Designing a nanobody against a GP-PDE domain-containing protein

The target was a GP-PDE domain-containing protein from Alphaproteobacteria, possibly one domain of a longer chain. The site of interest lay in the C-terminal half of the sequence and took in both helices and loops.

Target sequence: MRGQRQAGEGARRDPHPFLDHPLPIGFAHRGGALEVEENTMAAFAHAVALGFSHVETDVQATRDGVAVIFHDDTLERMTGEPVRVDALDWNELKRRRTRGGNAIPRLDELLAAWPGLFVNLEAKSDAAVAPMTEAIHAAGALRRVCVGSFAARRTAEAVRRLGPGLLWSPGQGGVLRLWLRGWGLPLSLPGFGALQVPPSHHGIPVVTRRFVAAAHAAGVQVHVWTVDDAAEMQRLLALGVDGLMSDRPSLLREVIAGWRR

The binder began as this 117-residue nanobody: QWQLVESGGGLVQAGGSLRLSCTASGFTFRIIFTGWYRQTAGNEREWVAFIFRGGLILYADSVKGRFTISRDNAKNTVYLQMNSLKPEDTAVYYCAALDMIRMELSWGQGTPVTVSS

Co-folded model of the target and the binder:
């Protein structure tokens, strides 16, 4: 059975297109940050050239409400400038260049450049949620994105704006509820369709065979981030995870190819 | 290695109280949570209550408000105070603890509780 693990789906419903791929699914984390500068159009192009169907990225908002592809609250790490992203209008931000000489992309630019690309989007601020959902709607991208955040209010707001057809992944509360179900607690789950989780949290294993089994029993896929070591990739695949997110997409591609054979 | 030993079970009339104890021996610093399951004849064990290393406490709906779980770290002991007992609380009560390293539950031997009507 190939990826029919989304919560609430029956055997006769089409699976969500974001999840309906040969497993395991590879994600280029920030476009492949250890191979090309993170969160740039060049990094996403690199991932696509390698044959990736999925990328992962981060969304911030400018002061004037433009959704941009950027991880940090400030420009300091990527540009050297200790200025907040939300302190600049887009017309100001578009003139900045990263340390690698790249422009900071808009989300609408990413979604338009590859209309078939599946994009996992993390909302990095409350202010990013509205512009992110507007860009998704305008691009007609509802069926090719998954939205996540550590803050449950952001994913709840995204679902409110875009409707129940939006694929989303939970923050810590939903992850904990699923994790506890593996130990026999009959906890209800919100309507998320994927778990996008680290292998462990504060020394406590999160991704275990029991966790994966509990997720699959609930019809939910498990995608693990950020995994850049081949042995760890193989270990997680042996646990039955459905996807891996890596800053080394070239390595991930080779590991997935070897796994499938 | 470490073990779990339960005590405090017995026969009690409906409306009565019992206090179960679960004492861990050995190295207990690895325990993520300790708690209680119960099992009636012919059924699978069902969860009752957990207490986490960090102090989070969870109860099954069927016991909430009647049962209280607590911990004495000096004695490595977790207690289940069972009040307002009902005949449907009749079961073998098992202490269980989750080991952070092995990621497996360790089980006590079980302590029978019978609540007569």
């Amino acid at each position: 059975m190939r990826g029919q693990r989304q919560a609430g789906e029956g055997a006769r419903r089409d699976p969500h297109p974001f999840l309906d791929h040969p497993l395991p699914i590879g994600f280029a984390h920030r476009g492949g940050a250890l191979e090309v500068e993170e969160n740039t159009m060049a990094a996403f192009a690199h991932a696509v050239a390698l044959g990736f169907s999925h990328v992962e990225t981060d969304v911030q908002a400018t002061r004037d409400g433009v959704a941009v592809i950027f991880h940090d609250d400030t420009l300091e790490r990527m540009t050297g400038e200790p200025v907040r992203v939300d302190a600049l209008d887009w017309n100001e931000l578009k003139r900045r260049r990263t340390r690698g000489g790249n422009a900071i992309p808009r989300l609408d630019e990413l979604l338009a450049a590859w209309p078939g690309l599946f994009v996992n989007l993390e909302a990095k601020s409350d202010a990013a949620v509205a512009p992110m959902t507007e860009a998704i709607h305008a691009a007609g991208a509802l069926r090719r994105v998954c939205v996540g955040s550590f803050a449950a209010r952001r994913t709840a707001e995204a679902v409110r704006r875009l409707g129940p057809g939006l694929l989303w992944s939970p923050g810590q509360g939903g992850v904990l509820r699923l994790w506890l179900r593996g130990w026999g607690l009959p906890l209800s789950l919100p309507g998320f369709g994927a778990l996008q989780v680290p292998p462990s949290h504060h020394g406590i294993p999160v991704v275990t065979r029991r966790f994966v089994a509990a997720a699959h029993a609930a019809g939910v896929q498990v995608h693990v981030w950020t995994v850049d070591d081949a042995a760890e990739m193989q270990r997680l695949l042996a646990l039955g995870v459905d996807g891996l997110m890596s800053d080394r997409p070239s390595l991930l591609r080779e590991v997935i190819a070897g796994w499938r054979r | 290695q470490w073990q779990l030993v339960e005590s405090g079970g017995g026969l009690v009339q409906a409306g009565g109280s019992l206090r179960l104890s679960c004492t861990a021996s050995g190295f207990t610093f690895r325990i993520i949570f300790t708690g209680w399951y119960r099992q009636t004849a012919g059924n699978e064990r069902e969860w009752v209550a957990f207490i986490f290393r960090g102090g989070l406490i969870l109860y099954a709906d069927s016991v909430k408000g009647r049962f209280t779980i607590s911990r004495d770290n000096a004695k490595n002991t977790v207690y289940l105070q069972m009040n307002s007992l009902k005949p449907e609380d009749t079961a073998v009560y098992y202490c269980a603890a989750l080991d952070m390293i092995r990621m497996e539950l360790s089980w006590g031997q079980g302590t029978p509780v019978t609540v007569s009507s």

At the site, the target's W179, L180, W183 and R210 sat in helices, and its G184, L185, P186, G203, I204, P205 and T208 in loops. Numbering ran sequentially along each chain, with no antibody scheme applied. Every structure and every verdict on binding was computed, not measured. Each mutant was made from the best design so far and compared with it.

The first mutant carried L98W, in the binder's CDR3 loop, and in predicted binding the advantage went to the starting design. The substitution replaced leucine with a much larger aromatic side chain. Neither design could be placed reliably on the target, so there were no contacts to explain the difference.

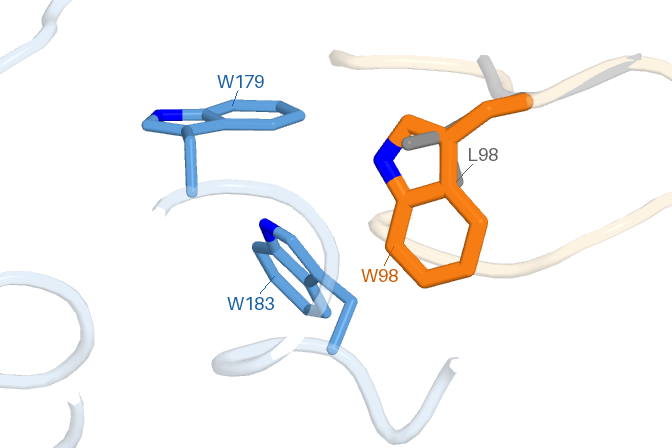
L98W near target W179 and W183, with the old binder laid onto the new pose, the old side chain gray, the new one orange and target residues blue. Each close-up shows one of several predicted models, with close polar atoms joined by dashes; the discussion ignores those that don't recur across predictions.

The binder with F33N in CDR1 and L98Q in CDR3 was predicted to underperform the starting design. Both substitutions traded a hydrophobic side chain for a polar amide, which costs more to bury. The binder's position remained uncertain, however, and neither substitution could be singled out.

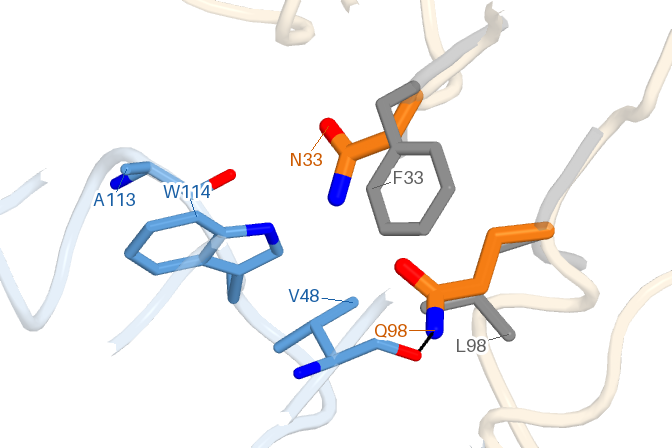
L98Q and F33N with target V48, A113 and W114, the old binder laid onto the new pose.

In the model, F50M in CDR2 appeared to leave the binder better at binding the target. The nanobody now took up a well-defined position, with its M50 against target L185. Methionine is hydrophobic like phenylalanine, but slender and flexible, so it may have fitted where a rigid ring could not. Made alone, the substitution could be credited with the gain, and it was carried forward.

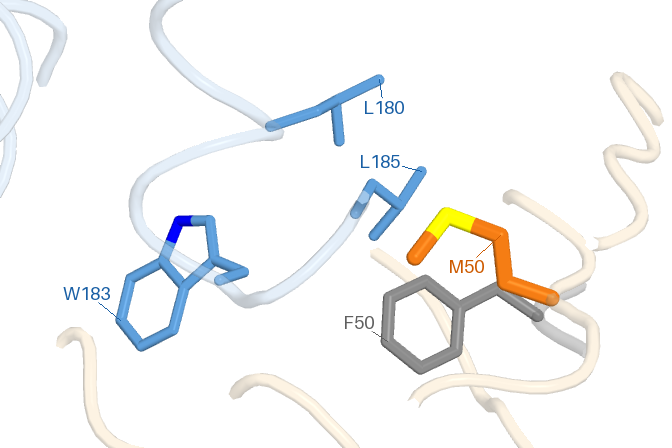
F50M with target L180, W183 and L185.

The next mutant combined T28V in CDR1 with the reversal M50F, and the thing to know was that it weakened the predicted interaction. Binder T28 had made no lasting contact, whereas M50 had rested on target L185. With phenylalanine restored, the placement became uncertain again. This agreed with the effect of F50M alone, although T28V may have contributed.

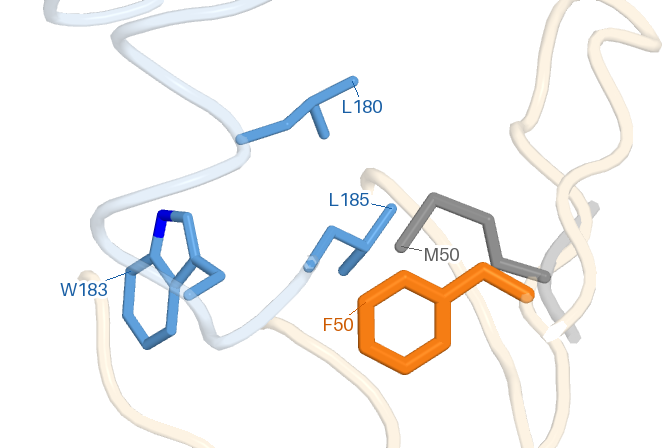
M50F with target L180, W183 and L185.

F52V in CDR2 and M103G in CDR3 rendered the binder, by prediction, far less potent at binding than the best design so far. Binder F52 had lain against target L180, and binder M103 against target W179 and P205. Valine has a much shorter reach than phenylalanine, and glycine has no side chain at all. The mutant had no dependable placement, plausibly because it had given up nonpolar surface in both loops.

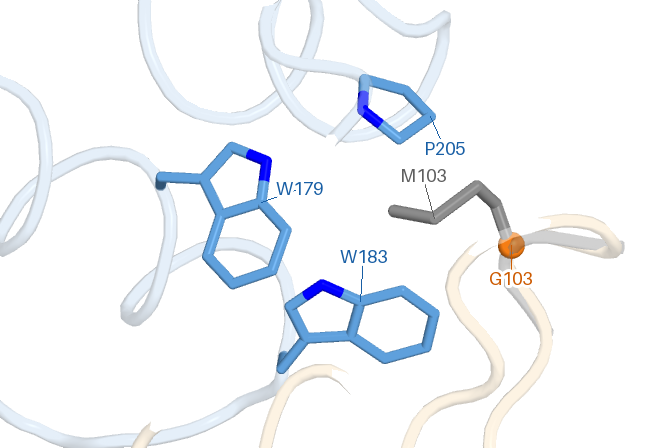
M103G with target W179, W183 and P205.

With I32M in CDR1 and E104V in CDR3, computed binding fell far short of the best design so far. Binder I32 had leaned on target W179, while binder E104 had only grazed target W183, and the mutant no longer settled into a clear position. Losing isoleucine's branched shape or glutamate's charge could have been responsible, but the pairing left that open.

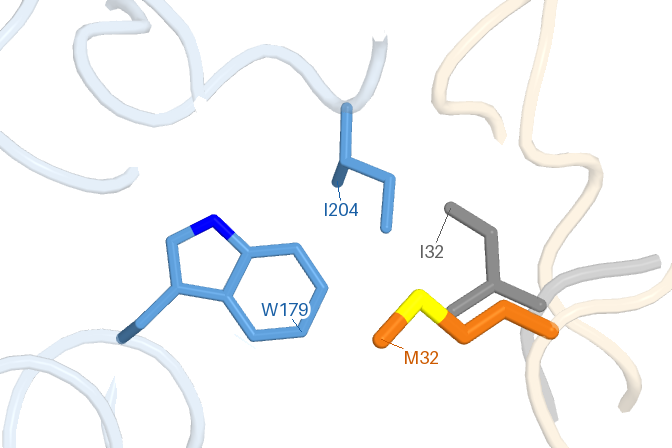
I32M with target W179 and I204.

When M50I and L98K were set against the best design so far, the predicted advantage lay heavily with the existing design. There, binder M50 had met target L185, and binder L98 had nestled against target W179 and W183. The mutant could not be positioned with confidence. Lysine would have brought a charge into a hydrophobic contact, and isoleucine, which branches next to the backbone, may have lacked methionine's reach and flexibility.

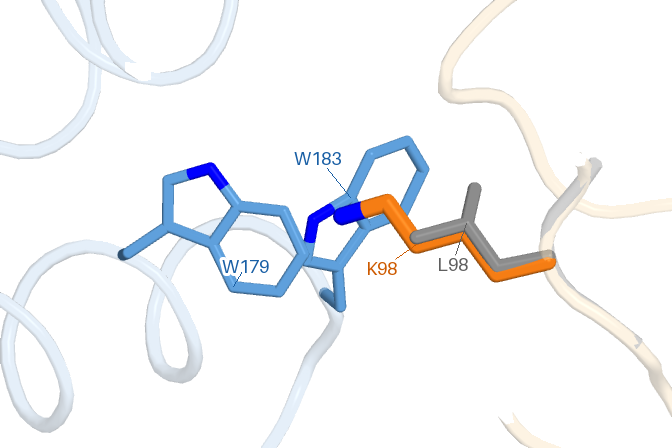
L98K with target W179 and W183, the mutant laid onto the earlier design's pose.

The binder with F52M and L98R was predicted to underperform the best design so far by a wide margin. The substitutions removed the ring that had met target L180 and the leucine that had met the target's tryptophans, and no trustworthy complex emerged. Arginine can stack on tryptophan, but stripping water from its charge is costly. That cost, or the loss of the ring, may have explained the result.

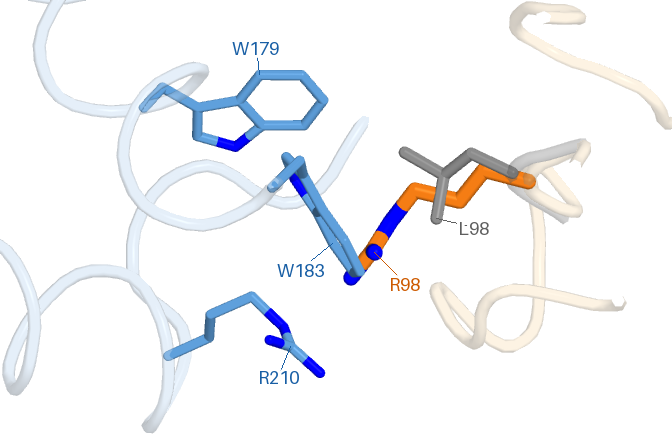
L98R with target W179, W183 and R210, the mutant laid onto the earlier design's pose.

As modelled, L58I in CDR2 together with L98W appeared to leave the binder far worse at binding. Binder L58 had only brushed target L180 and L185, while L98 had sat directly against target W179 and W183. The mutant's position was unresolved. Since L98W had also lost on its own, it was the likelier cause, perhaps because there was too little room for so large a ring.

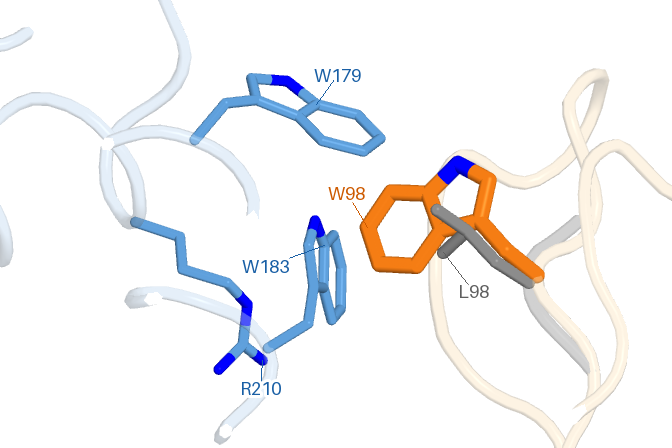
L98W with target W179, W183 and R210, the mutant laid onto the earlier design's pose.

The main point about L98N with M103F, both in CDR3, was that the pair greatly weakened the computed interaction. Both original side chains had touched target W179, with L98 also reaching target W183 and M103 reaching target P205. No reliable placement remained. Asparagine is close to leucine in size, which suggested polarity as a problem, although the stiff ring at position 103 could equally have fitted poorly.

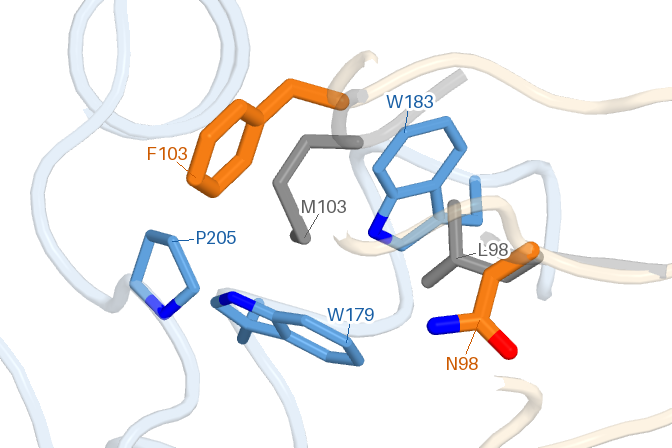
M103F and L98N with target W179, W183 and P205, the mutant laid onto the earlier design's pose.

F29S in CDR1 and L98V in CDR3 were predicted to render the binder far more potent at binding than the best design so far. Binder position 29 made no consistent contact before or after. The smaller V98 kept the contact with target W183 but gave up the one with W179. Elsewhere, new packing appeared between binder F52 and target W179, binder L58 and target L180, and binder M103 and target W183.

One reading was that valine, still hydrophobic but shorter than leucine, let the surrounding loops settle closer to the target. This fitted the losses of the mutants with bulky, polar or charged residues at position 98. F29S might also have reshaped CDR1, so the credit belonged to the pair, and both were carried forward alongside F50M.

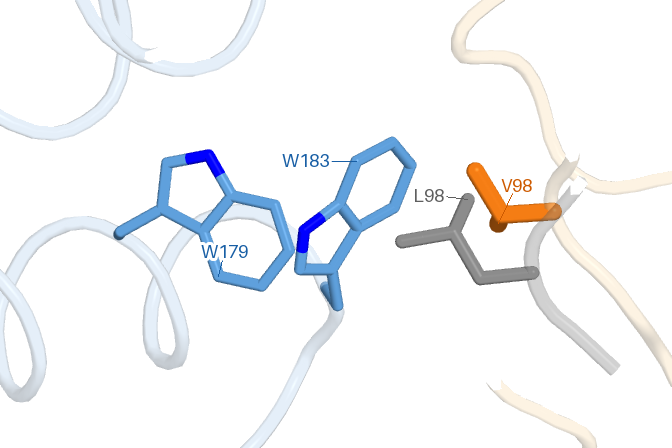
L98V with target W179 and W183.

The predicted binding of the L105M mutant, altered in CDR3, roughly paralleled that of the best design so far. Either side chain lay against target W183. Binder M100 gained packing with target G203 and I204, but binder L58 lost its packing with target L180, as did binder M103 with target W183. The gains and losses seemed to cancel, and leucine was retained.

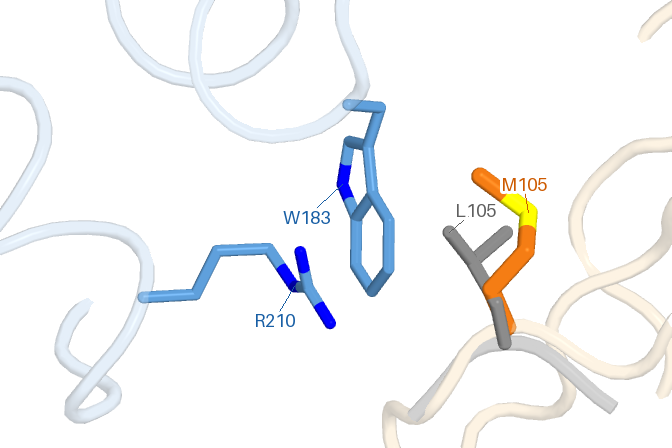
L105M with target W183 and R210.

For L56M in CDR2 and M100R in CDR3 against the best design so far, the advantage in predicted binding went to the mutant. Binder position 56 had no steady partner in either form. Binder M100 had skimmed target G203, I204 and P205, and R100 just reached G203 and P205. Arginine may have suited a partly exposed rim, but these light contacts did not explain the gain. Both substitutions were kept.

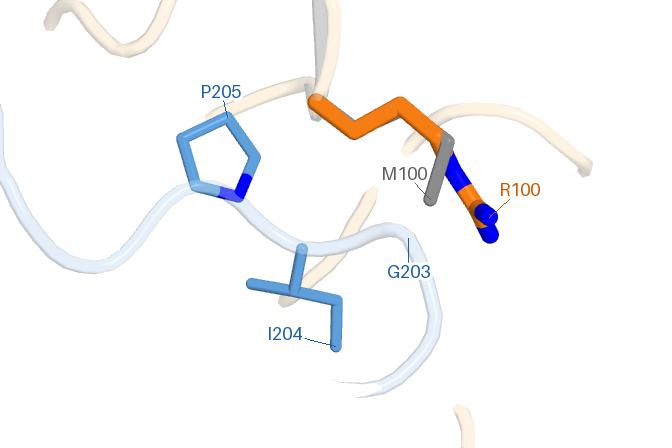
M100R with target G203, I204 and P205.

The binder with F33M in CDR1 and R100Q in CDR3 was predicted to trail far behind the best design so far. Locally, little looked amiss: M33 lay against target W179 and W183 as F33 had, and Q100 formed a hydrogen bond to the backbone of target G203. Farther away, however, binder F52 lost its packing with target W179, binder L58 its packing with target L180, and binder E104 its salt bridge to target R210. The ring of F33 may have braced the wider interface, though R100Q could also have shifted it. A new hydrogen bond was thus no guarantee of a better design.

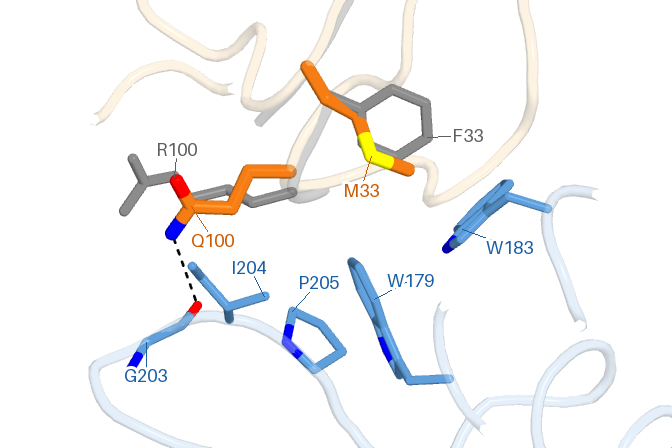
F33M and R100Q with target W179, W183, G203, I204 and P205.

The best design overall carried F29S, F50M, L56M, L98V and M100R. It had a confidently modelled interface and was predicted to bind far better than the start.

Final sequence: QWQLVESGGGLVQAGGSLRLSCTASGFTSRIIFTGWYRQTAGNEREWVAMIFRGGMILYADSVKGRFTISRDNAKNTVYLQMNSLKPEDTAVYYCAAVDRIRMELSWGQGTPVTVSS

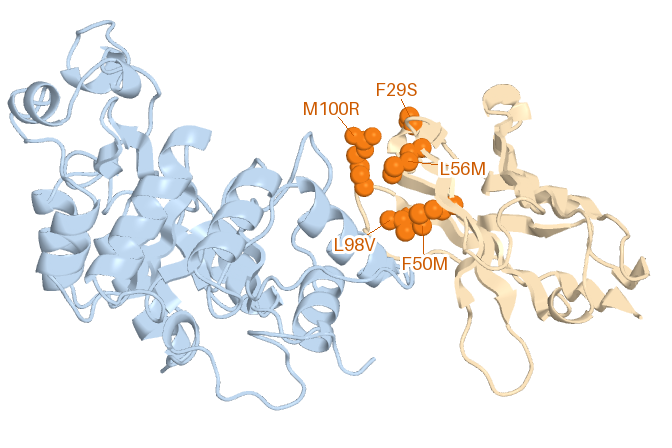
The whole final complex, with the target pale blue, the binder pale orange and the side chains that differ from the start as orange spheres.

What the predictions favored was a closely fitted hydrophobic surface around target W179 and W183. Binder F33 and M103 met both tryptophans, with M103 extending to target P205 and T208. Binder V98 and L105 lay against W183, and binder F52 spanned target W179 and L180. Around this core, binder I32 met target I204, binder L58 met target L180, and binder M50 met target L185. The framework took part too, its W47 resting on target L185 and P186 and its Y37 hydrogen-bonding to the backbone of target W183. Binder E104 supplied the salt bridge to target R210.

The preferred side chains were a flexible methionine at binder position 50 and, on the less direct evidence of paired substitutions, a small hydrophobic residue at 98, aromatic rings at 33 and 52, isoleucine at 32, methionine at 103 and an acid at 104. Position 105 accepted leucine or methionine, and the rim at 100 accommodated arginine. The predictions argued against bulk, charge or polar amides at 98, a return to phenylalanine at 50, and cutting back the side chains at 52 and 103 together.